# Fitting a nanobody to Aspergillus profilin

This site on Aspergillus profilin poses a problem of mixed chemistry. Acidic loops lie beside strands that carry aliphatic and aromatic side chains, with basic residues at the edge. A binder has to cover the nonpolar surface while leaving the charged groups a partner or access to water.

Target: MNANGAVDHLVTQGFTRAAVYSVTAADFAAQGGDWQAGPSDIRLLIDGFSDPDNVVDRDFTINGSQYTLEVRDETLLYCPSDADTILFAHKNGESIVLGEFIVGALSLKEAELNIKEVAYVMATKRP

Starting nanobody: QVQLVESGGGLVQAGGSLRLSCGASGTDITIIRMGWYRQASGKQRELVASISRSGHARYADSVKGRFTISRDNAKNTVYLQMNSLKPEDTAVYYCKALILRGDFMNLYWGQGTQVTVSS

Here is the predicted structure of the unmutated complex.
């Protein structure tokens, strides 16, 4: 599964929008569902994985919504917005898989399982 | 069952102060974000102030410097201290909370409390 396949799968599973970014370049590899984010906002989110205490009070803008960062575990962040959306971000090696959904469309467990599954399949490079 | 209950609204003269409270009831809840929205007659509901779990606050430009949002996690309560009130602040004020219970996040709204600022 490539990055485009991962994004398409997440959107099929109930995410409104999804994207895959390179950790190093903070550039997107794939996007779906009218994804919009600037490189500085993605860099701030990436920094949240290694230094969450320095980023939890900062706002960042993804898809027109302002998010703040909350940590779920070492490889998984979730970021509530003031616009009734939640952003999940999962770092797997050199890739970050992002999914945005409307509150209530997915449980936290469903969102976590889906985003980690596509990241795993993408990392194994299986068709 | 989770419920949000607002209190502290009322009638006040311009220049006066009010303190709104919003309490969340329920067992085994974690309040991720709370905020105040207001809706003046004939207008869309707008964000007034919000506060994150860590205490990071945001304010609408029209209330910056006059309103202060705070939270008491032990009481599952958010407060809005409203100072230097203007007639333009007249609205129904609604509490909104994003609440995690188990593995589910849900949005809750209070019923609203009327704030009226007389000139």
């Amino acid at each position: 599964m490539n990055a485009n396949g991962a994004v398409d799968h997440l959107v099929t599973q109930g995410f409104t929008r999804a994207a895959v970014y390179s950790v190093t370049a903070a550039d997107f590899a794939a996007q779906g569902g009218d994804w919009q984010a600037g490189p500085s906002d993605i860099r701030l989110l990436i920094d949240g994985f290694s230094d969450p205490d320095n980023v939890v009070d900062r706002d960042f803008t993804i898809n027109g919504s302002q998010y703040t960062l909350e940590v779920r575990d070492e490889t998984l962040l979730y970021c509530p917005s003031d616009a009734d959306t939640i952003l999940f971000a999962h770092k797997n090696g050199e890739s970050i898989v992002l999914g945005e959904f409307i509150v209530g469309a997915l449980s936290l467990k469903e969102a976590e399982l889906n985003i980690k599954e596509v990241a795993y399949v993408m990392a194994t490079k299986r068709p | 069952q989770v419920q949000l209950v607002e209190s502290g609204g009322g009638l006040v003269q311009a220049g006066g102060s009010l303190r709104l409270s919003c309490g969340a009831s329920g067992t085994d809840i974690t309040i991720i974000r709370m905020g105040w929205y207001r809706q003046a007659s004939g207008k869309q509901r707008e964000l007034v102030a919000s506060i994150s779990r860590s205490g990071h606050a945001r304010y609408a430009d029209s209330v910056k410097g006059r309103f202060t949002i705070s939270r008491d996690n032990a009481k599952n309560t958010v407060y809005l201290q409203m100072n230097s009130l203007k007639p333009e602040d007249t609205a129904v004020y609604y509490c909104k909370a994003l609440i995690l219970r188990g593995d589910f996040m849900n949005l809750y709204w209070g019923q609203g409390t009327q704030v009226t600022v007389s000139s």

All structures here, and every gain, loss or tie in binding, are computational predictions, not measurements. Numbering is sequential along each chain, not by an antibody scheme. Every change is in the binder, and each mutant is made from the running best and compared with it.

## The CDR3 tip and the CDR2 edge

D103K reverses the charge of a CDR3 aspartate that forms a salt bridge with target R72 and both packs and hydrogen-bonds at target L108 and K109. The mutant scores far below the starting design. No reliable pose emerges, but repulsion from target R72 and K109 is a plausible cause.

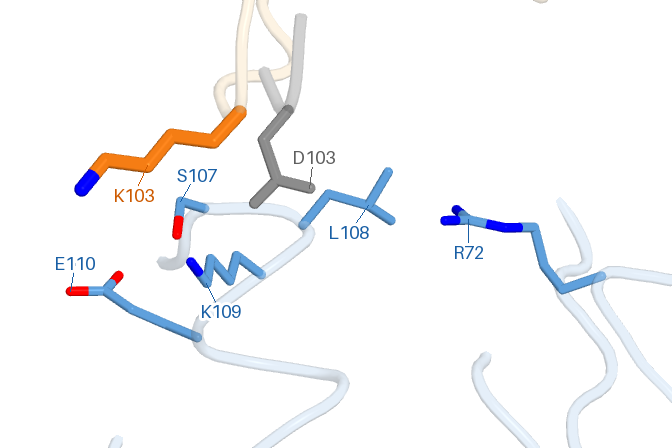
D103K near target R72, L108 and K109, with the old side chain gray, the new one orange and target residues blue. Each close-up shows one of several predicted models, with close polar atoms joined by dashes; the text follows the consensus of the predictions, so the two can differ.

H56Y replaces a CDR2 histidine that rests on target D57 and hydrogen-bonds to its backbone and to target D59. The calculation disfavors it. The model cannot place this mutant confidently; tyrosine may be too long to reproduce the imidazole's hydrogen bonds.

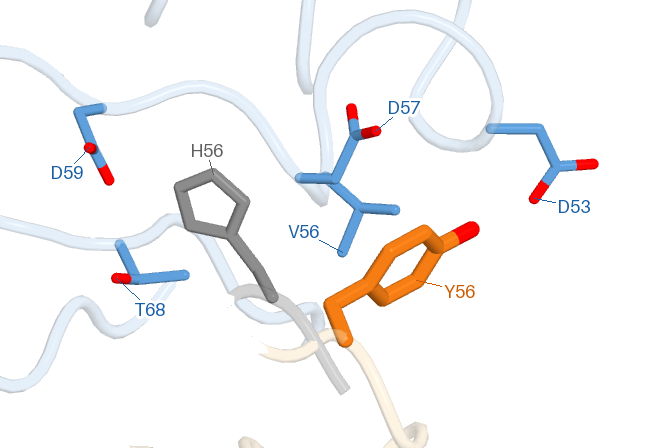
H56Y beside target D57, D59 and T68.

D103W puts a large neutral ring in place of the aspartate paired with target R72. It scores level with the starting design, which stays the running best. The tryptophan lies against target K109, and binder S54 gains a hydrogen bond to the backbone of target V56. The salt bridge therefore looks dispensable, suggesting that lysine's problem is its positive charge.

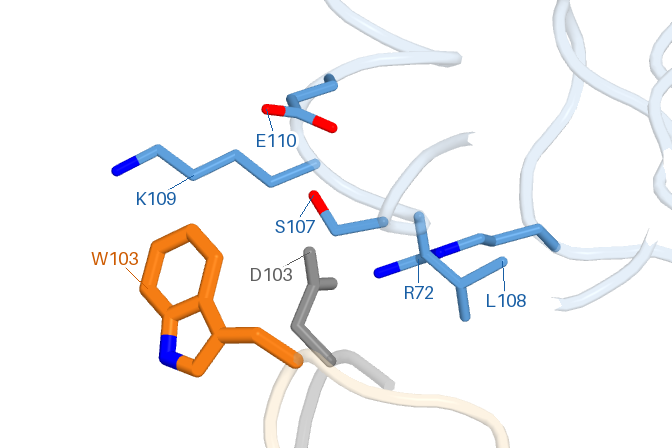
D103W with target R72, L108 and K109.

## Around the acidic loops

R33Y exchanges a CDR1 arginine that hydrogen-bonds to target T68. Predicted binding is far worse. No dependable pose is available to explain this, though a rigid ring may not fit where a flexible chain does.

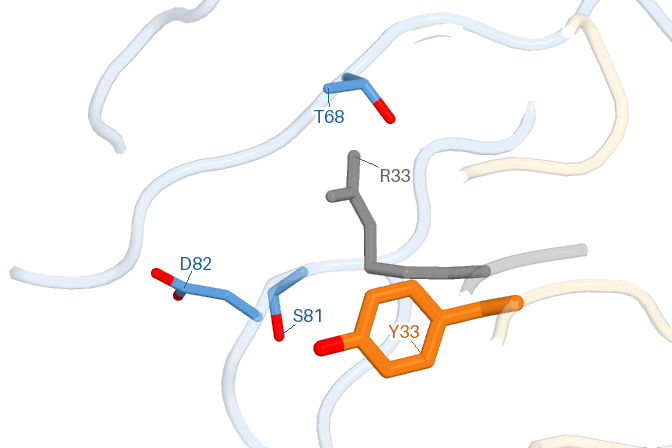
R33Y among target T68, S81 and D82.

R58Y+K96P+L107E alters binder R58, which bridges to target D59 and D82; K96, which pairs with target D84; and L107, which lies on target D84 and V103. The mutant comes out far behind in the prediction, and its placement is uncertain. Lost charge pairing, a proline in a strand and a new acid near target D84 could all contribute, and their shares cannot be separated.

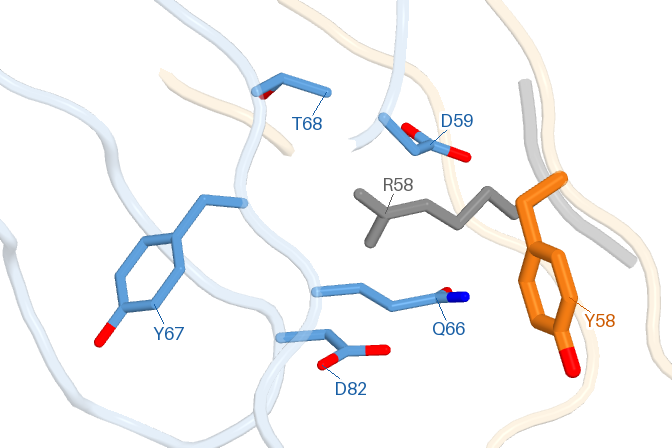
R58Y near target D59, Q66 and D82, with the mutant laid onto the earlier design's pose.

R58L changes only the arginine that pairs with target D59 and D82 and packs against target Q66. This too scores far below the running best, again without a trustworthy pose. Neither leucine nor tyrosine offers a positive charge, so the acids probably need that partner.

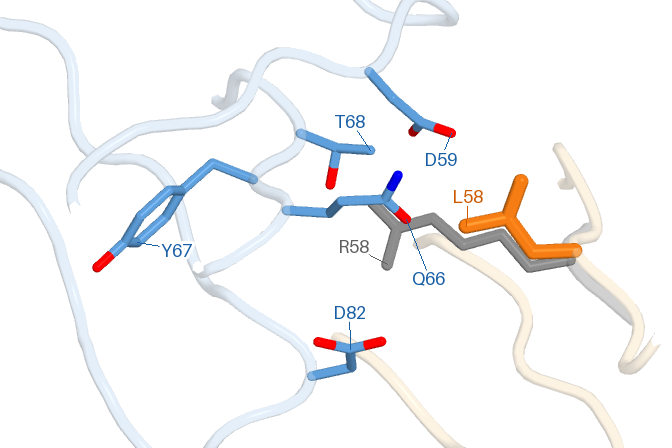
R58L near target D59, Q66 and D82, superposed on the earlier design's pose.

L98F enlarges a CDR3 leucine that touches target V103. It is predicted to bind worse. The model settles on no clear arrangement, so crowding by the ring is only a guess.

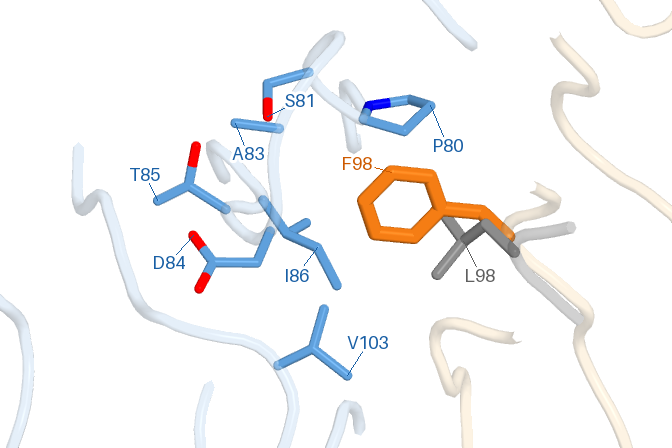
L98F beside target D84, I86 and V103.

## The hydrophobic patch and its surroundings

F104W widens a CDR3 ring that rests on target S107. The calculation favors it, and it becomes the running best. Tryptophan keeps that contact and reaches target G104 and L106, probably covering more of the loop with its broader face.

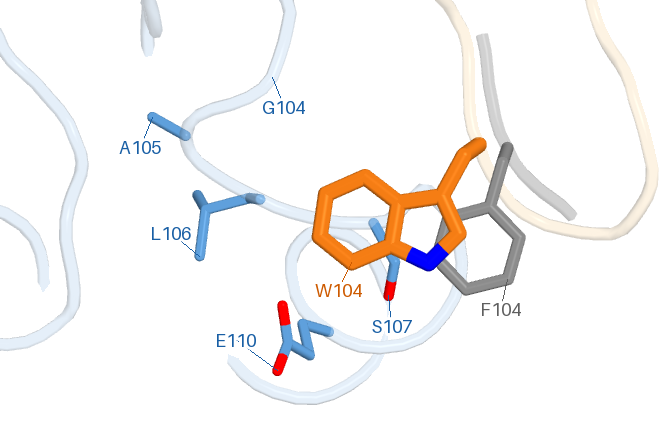
F104W along target G104, L106 and S107.

I32T puts a smaller, polar residue at a CDR1 position that now only grazes target E70, Y78 and P80. The mutant comes out behind in the prediction. Threonine packs against target Y78, but binder D103 loses its hold on target S107, its packing on L108 and its hydrogen bond to the K109 backbone. The local contacts do not explain those distant losses.

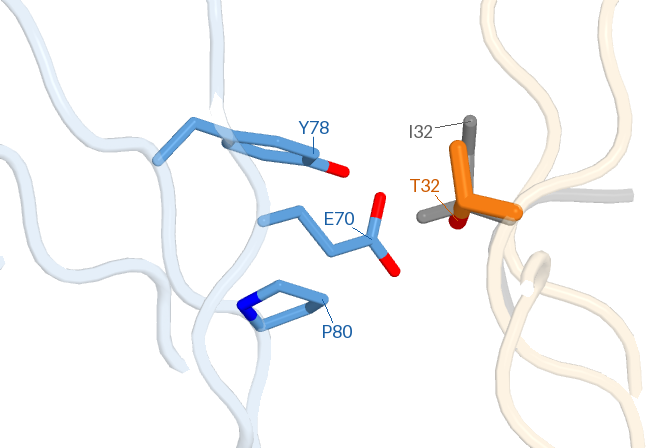
I32T facing target E70, Y78 and P80.

S50G removes a CDR2 hydroxyl that hydrogen-bonds to target D82. It scores below the running best. Glycine makes no lasting contact, and binder K96 loses its hydrogen bond to the target D82 backbone. The serine seems to help hold this acidic loop in place.

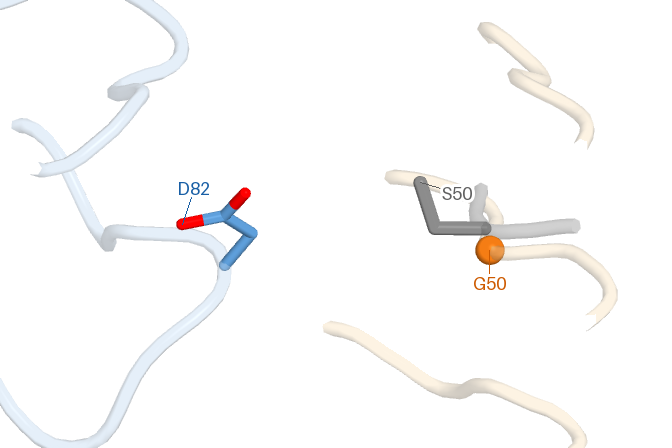
S50G next to target D82.

M105F replaces a CDR3 methionine lying on target Y78, I86 and L108. This mutant is predicted to bind better and is carried forward. The ring contacts target I86, F88, F101 and L108, and binder L98 now meets target I86 too. Fuller packing of this hydrophobic patch apparently outweighs the loss of binder K96's hydrogen bond to the target D82 backbone and binder W104's contact with target G104.

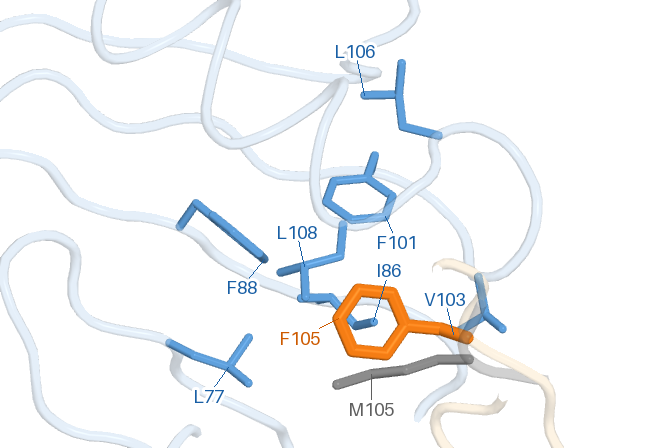
M105F among target I86, F88, F101 and L108.

## CDR1 and CDR2 across the strands

S52M lengthens a CDR2 serine that just brushes target E70. The calculation disfavors the change. Methionine packs on target T68, while binder R33 trades its hydrogen bond to that threonine for one to the target S81 backbone, and binder L98 leaves target I86. The added bulk probably displaces its neighbors.

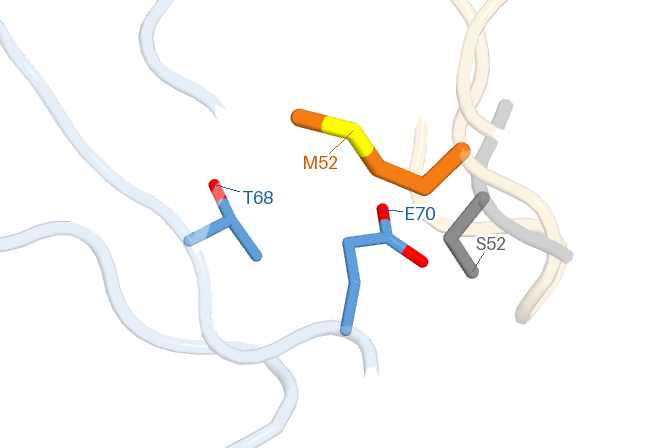
S52M beside target T68 and E70.

R33I removes an arginine that by now hydrogen-bonds to target T68, pairs with target E70 and packs against target S81. The prediction is essentially unchanged, and the running best stays. Isoleucine only skims target P80, S81 and D82. Arginine's polar contacts thus seem to add little net benefit, and tyrosine's poor showing more likely reflects size or shape than lost charge.

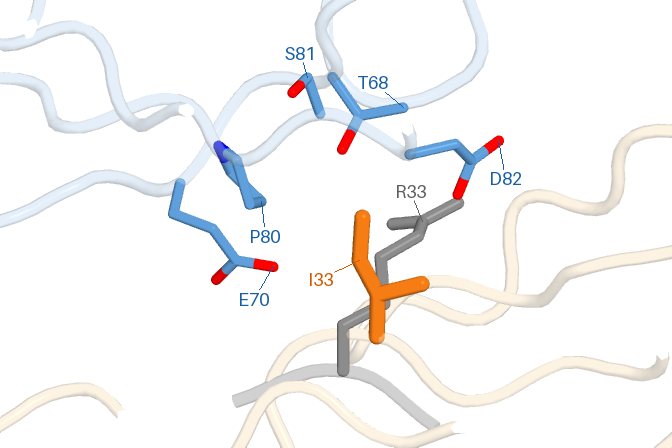
R33I with target T68, E70, P80, S81 and D82.

I32L+R33I+S54R combines that same arginine replacement with changes at I32, now lightly touching target E70 and C79, and S54, which grazes target V56. The mutant scores above the running best and replaces it. Binder L32 packs on target E70, Y78 and P80, binder I33 on target P80 and S81, and binder R54 on target V56. Binder R53 gains a salt bridge to target E70, which the old arginine had partnered. Closer packing and this new pairing may explain the gain, but no single change can be credited.

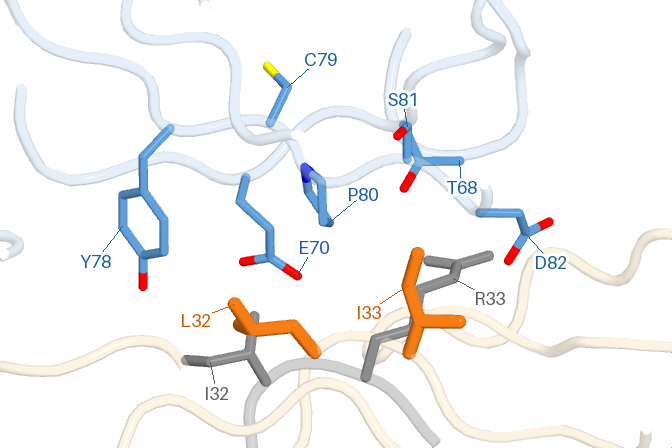
R33I and I32L against target E70, Y78, P80 and S81.

I33F+H56F+L100N changes the isoleucine on target P80 and S81, the histidine hydrogen-bonded to target D57 and D59, and a leucine on target L108. It falls far behind in the prediction. Binder F33 extends to target D82, and binder F56 keeps the histidine's packing without its hydrogen bonds. Binder N100 hardly reaches target Y78 and L108. Binder R58 loses its salt bridge to target D59 and shifts its hydrogen bonding at target Q66, while binder L98 loses target I86. The result echoes the tyrosine mutants at 33 and 56, though the blame cannot be apportioned.

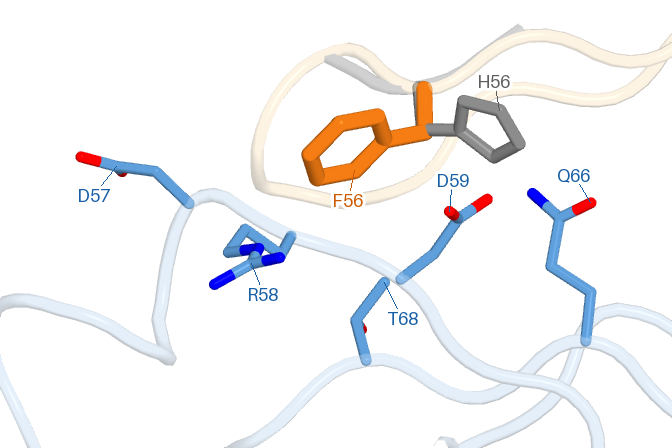
H56F near target D57, D59 and T68, with the old binder laid onto the new pose.

## The whole interface

The best design overall carries I32L+R33I+S54R+F104W+M105F. It scores far above the starting nanobody, and its interface is modelled with confidence.

Final nanobody: QVQLVESGGGLVQAGGSLRLSCGASGTDITILIMGWYRQASGKQRELVASISRRGHARYADSVKGRFTISRDNAKNTVYLQMNSLKPEDTAVYYCKALILRGDWFNLYWGQGTQVTVSS

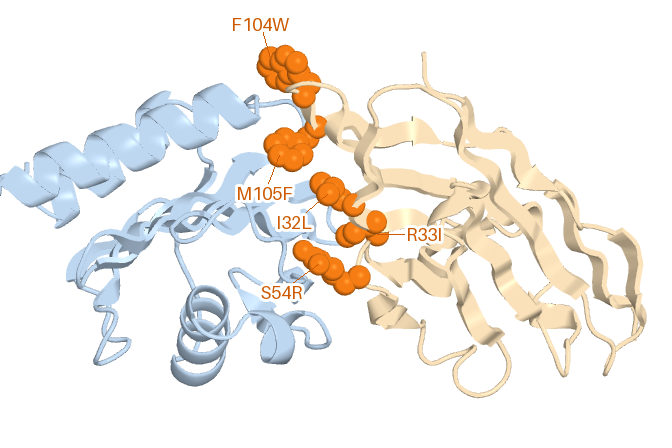
The final complex, with the target pale blue, the binder pale orange and side chains that differ from the start as orange spheres.

On the hydrophobic side, the predictions favor phenylalanine at binder 105, against target Y78, I86, F88, F101 and L108, and tryptophan at 104, over target L106 and S107. Binder leucines 98, 100 and 107 flank these rings. In CDR1, leucine at 32 and isoleucine at 33 cover the surface around target P80, a pairing favored in the company of R54.

On the acidic side, they favor keeping binder R58 between target D59 and D82, H56 hydrogen-bonded to target D57 and D59, and S50 on target D82. Binder K96 and R53 pair with target D84 and E70, although neither is tested alone.

The calculations argue against lysine at binder 103, where aspartate and tryptophan are both tolerated, and against removing the charge at 58 or the hydroxyl at 50. They also disfavor threonine at 32, methionine at 52, tyrosine at 33 or 56, and phenylalanine at 98. Larger rings pay off in the models at 104 and 105, while the acidic loops appear to want well-placed cations and hydrogen-bond donors.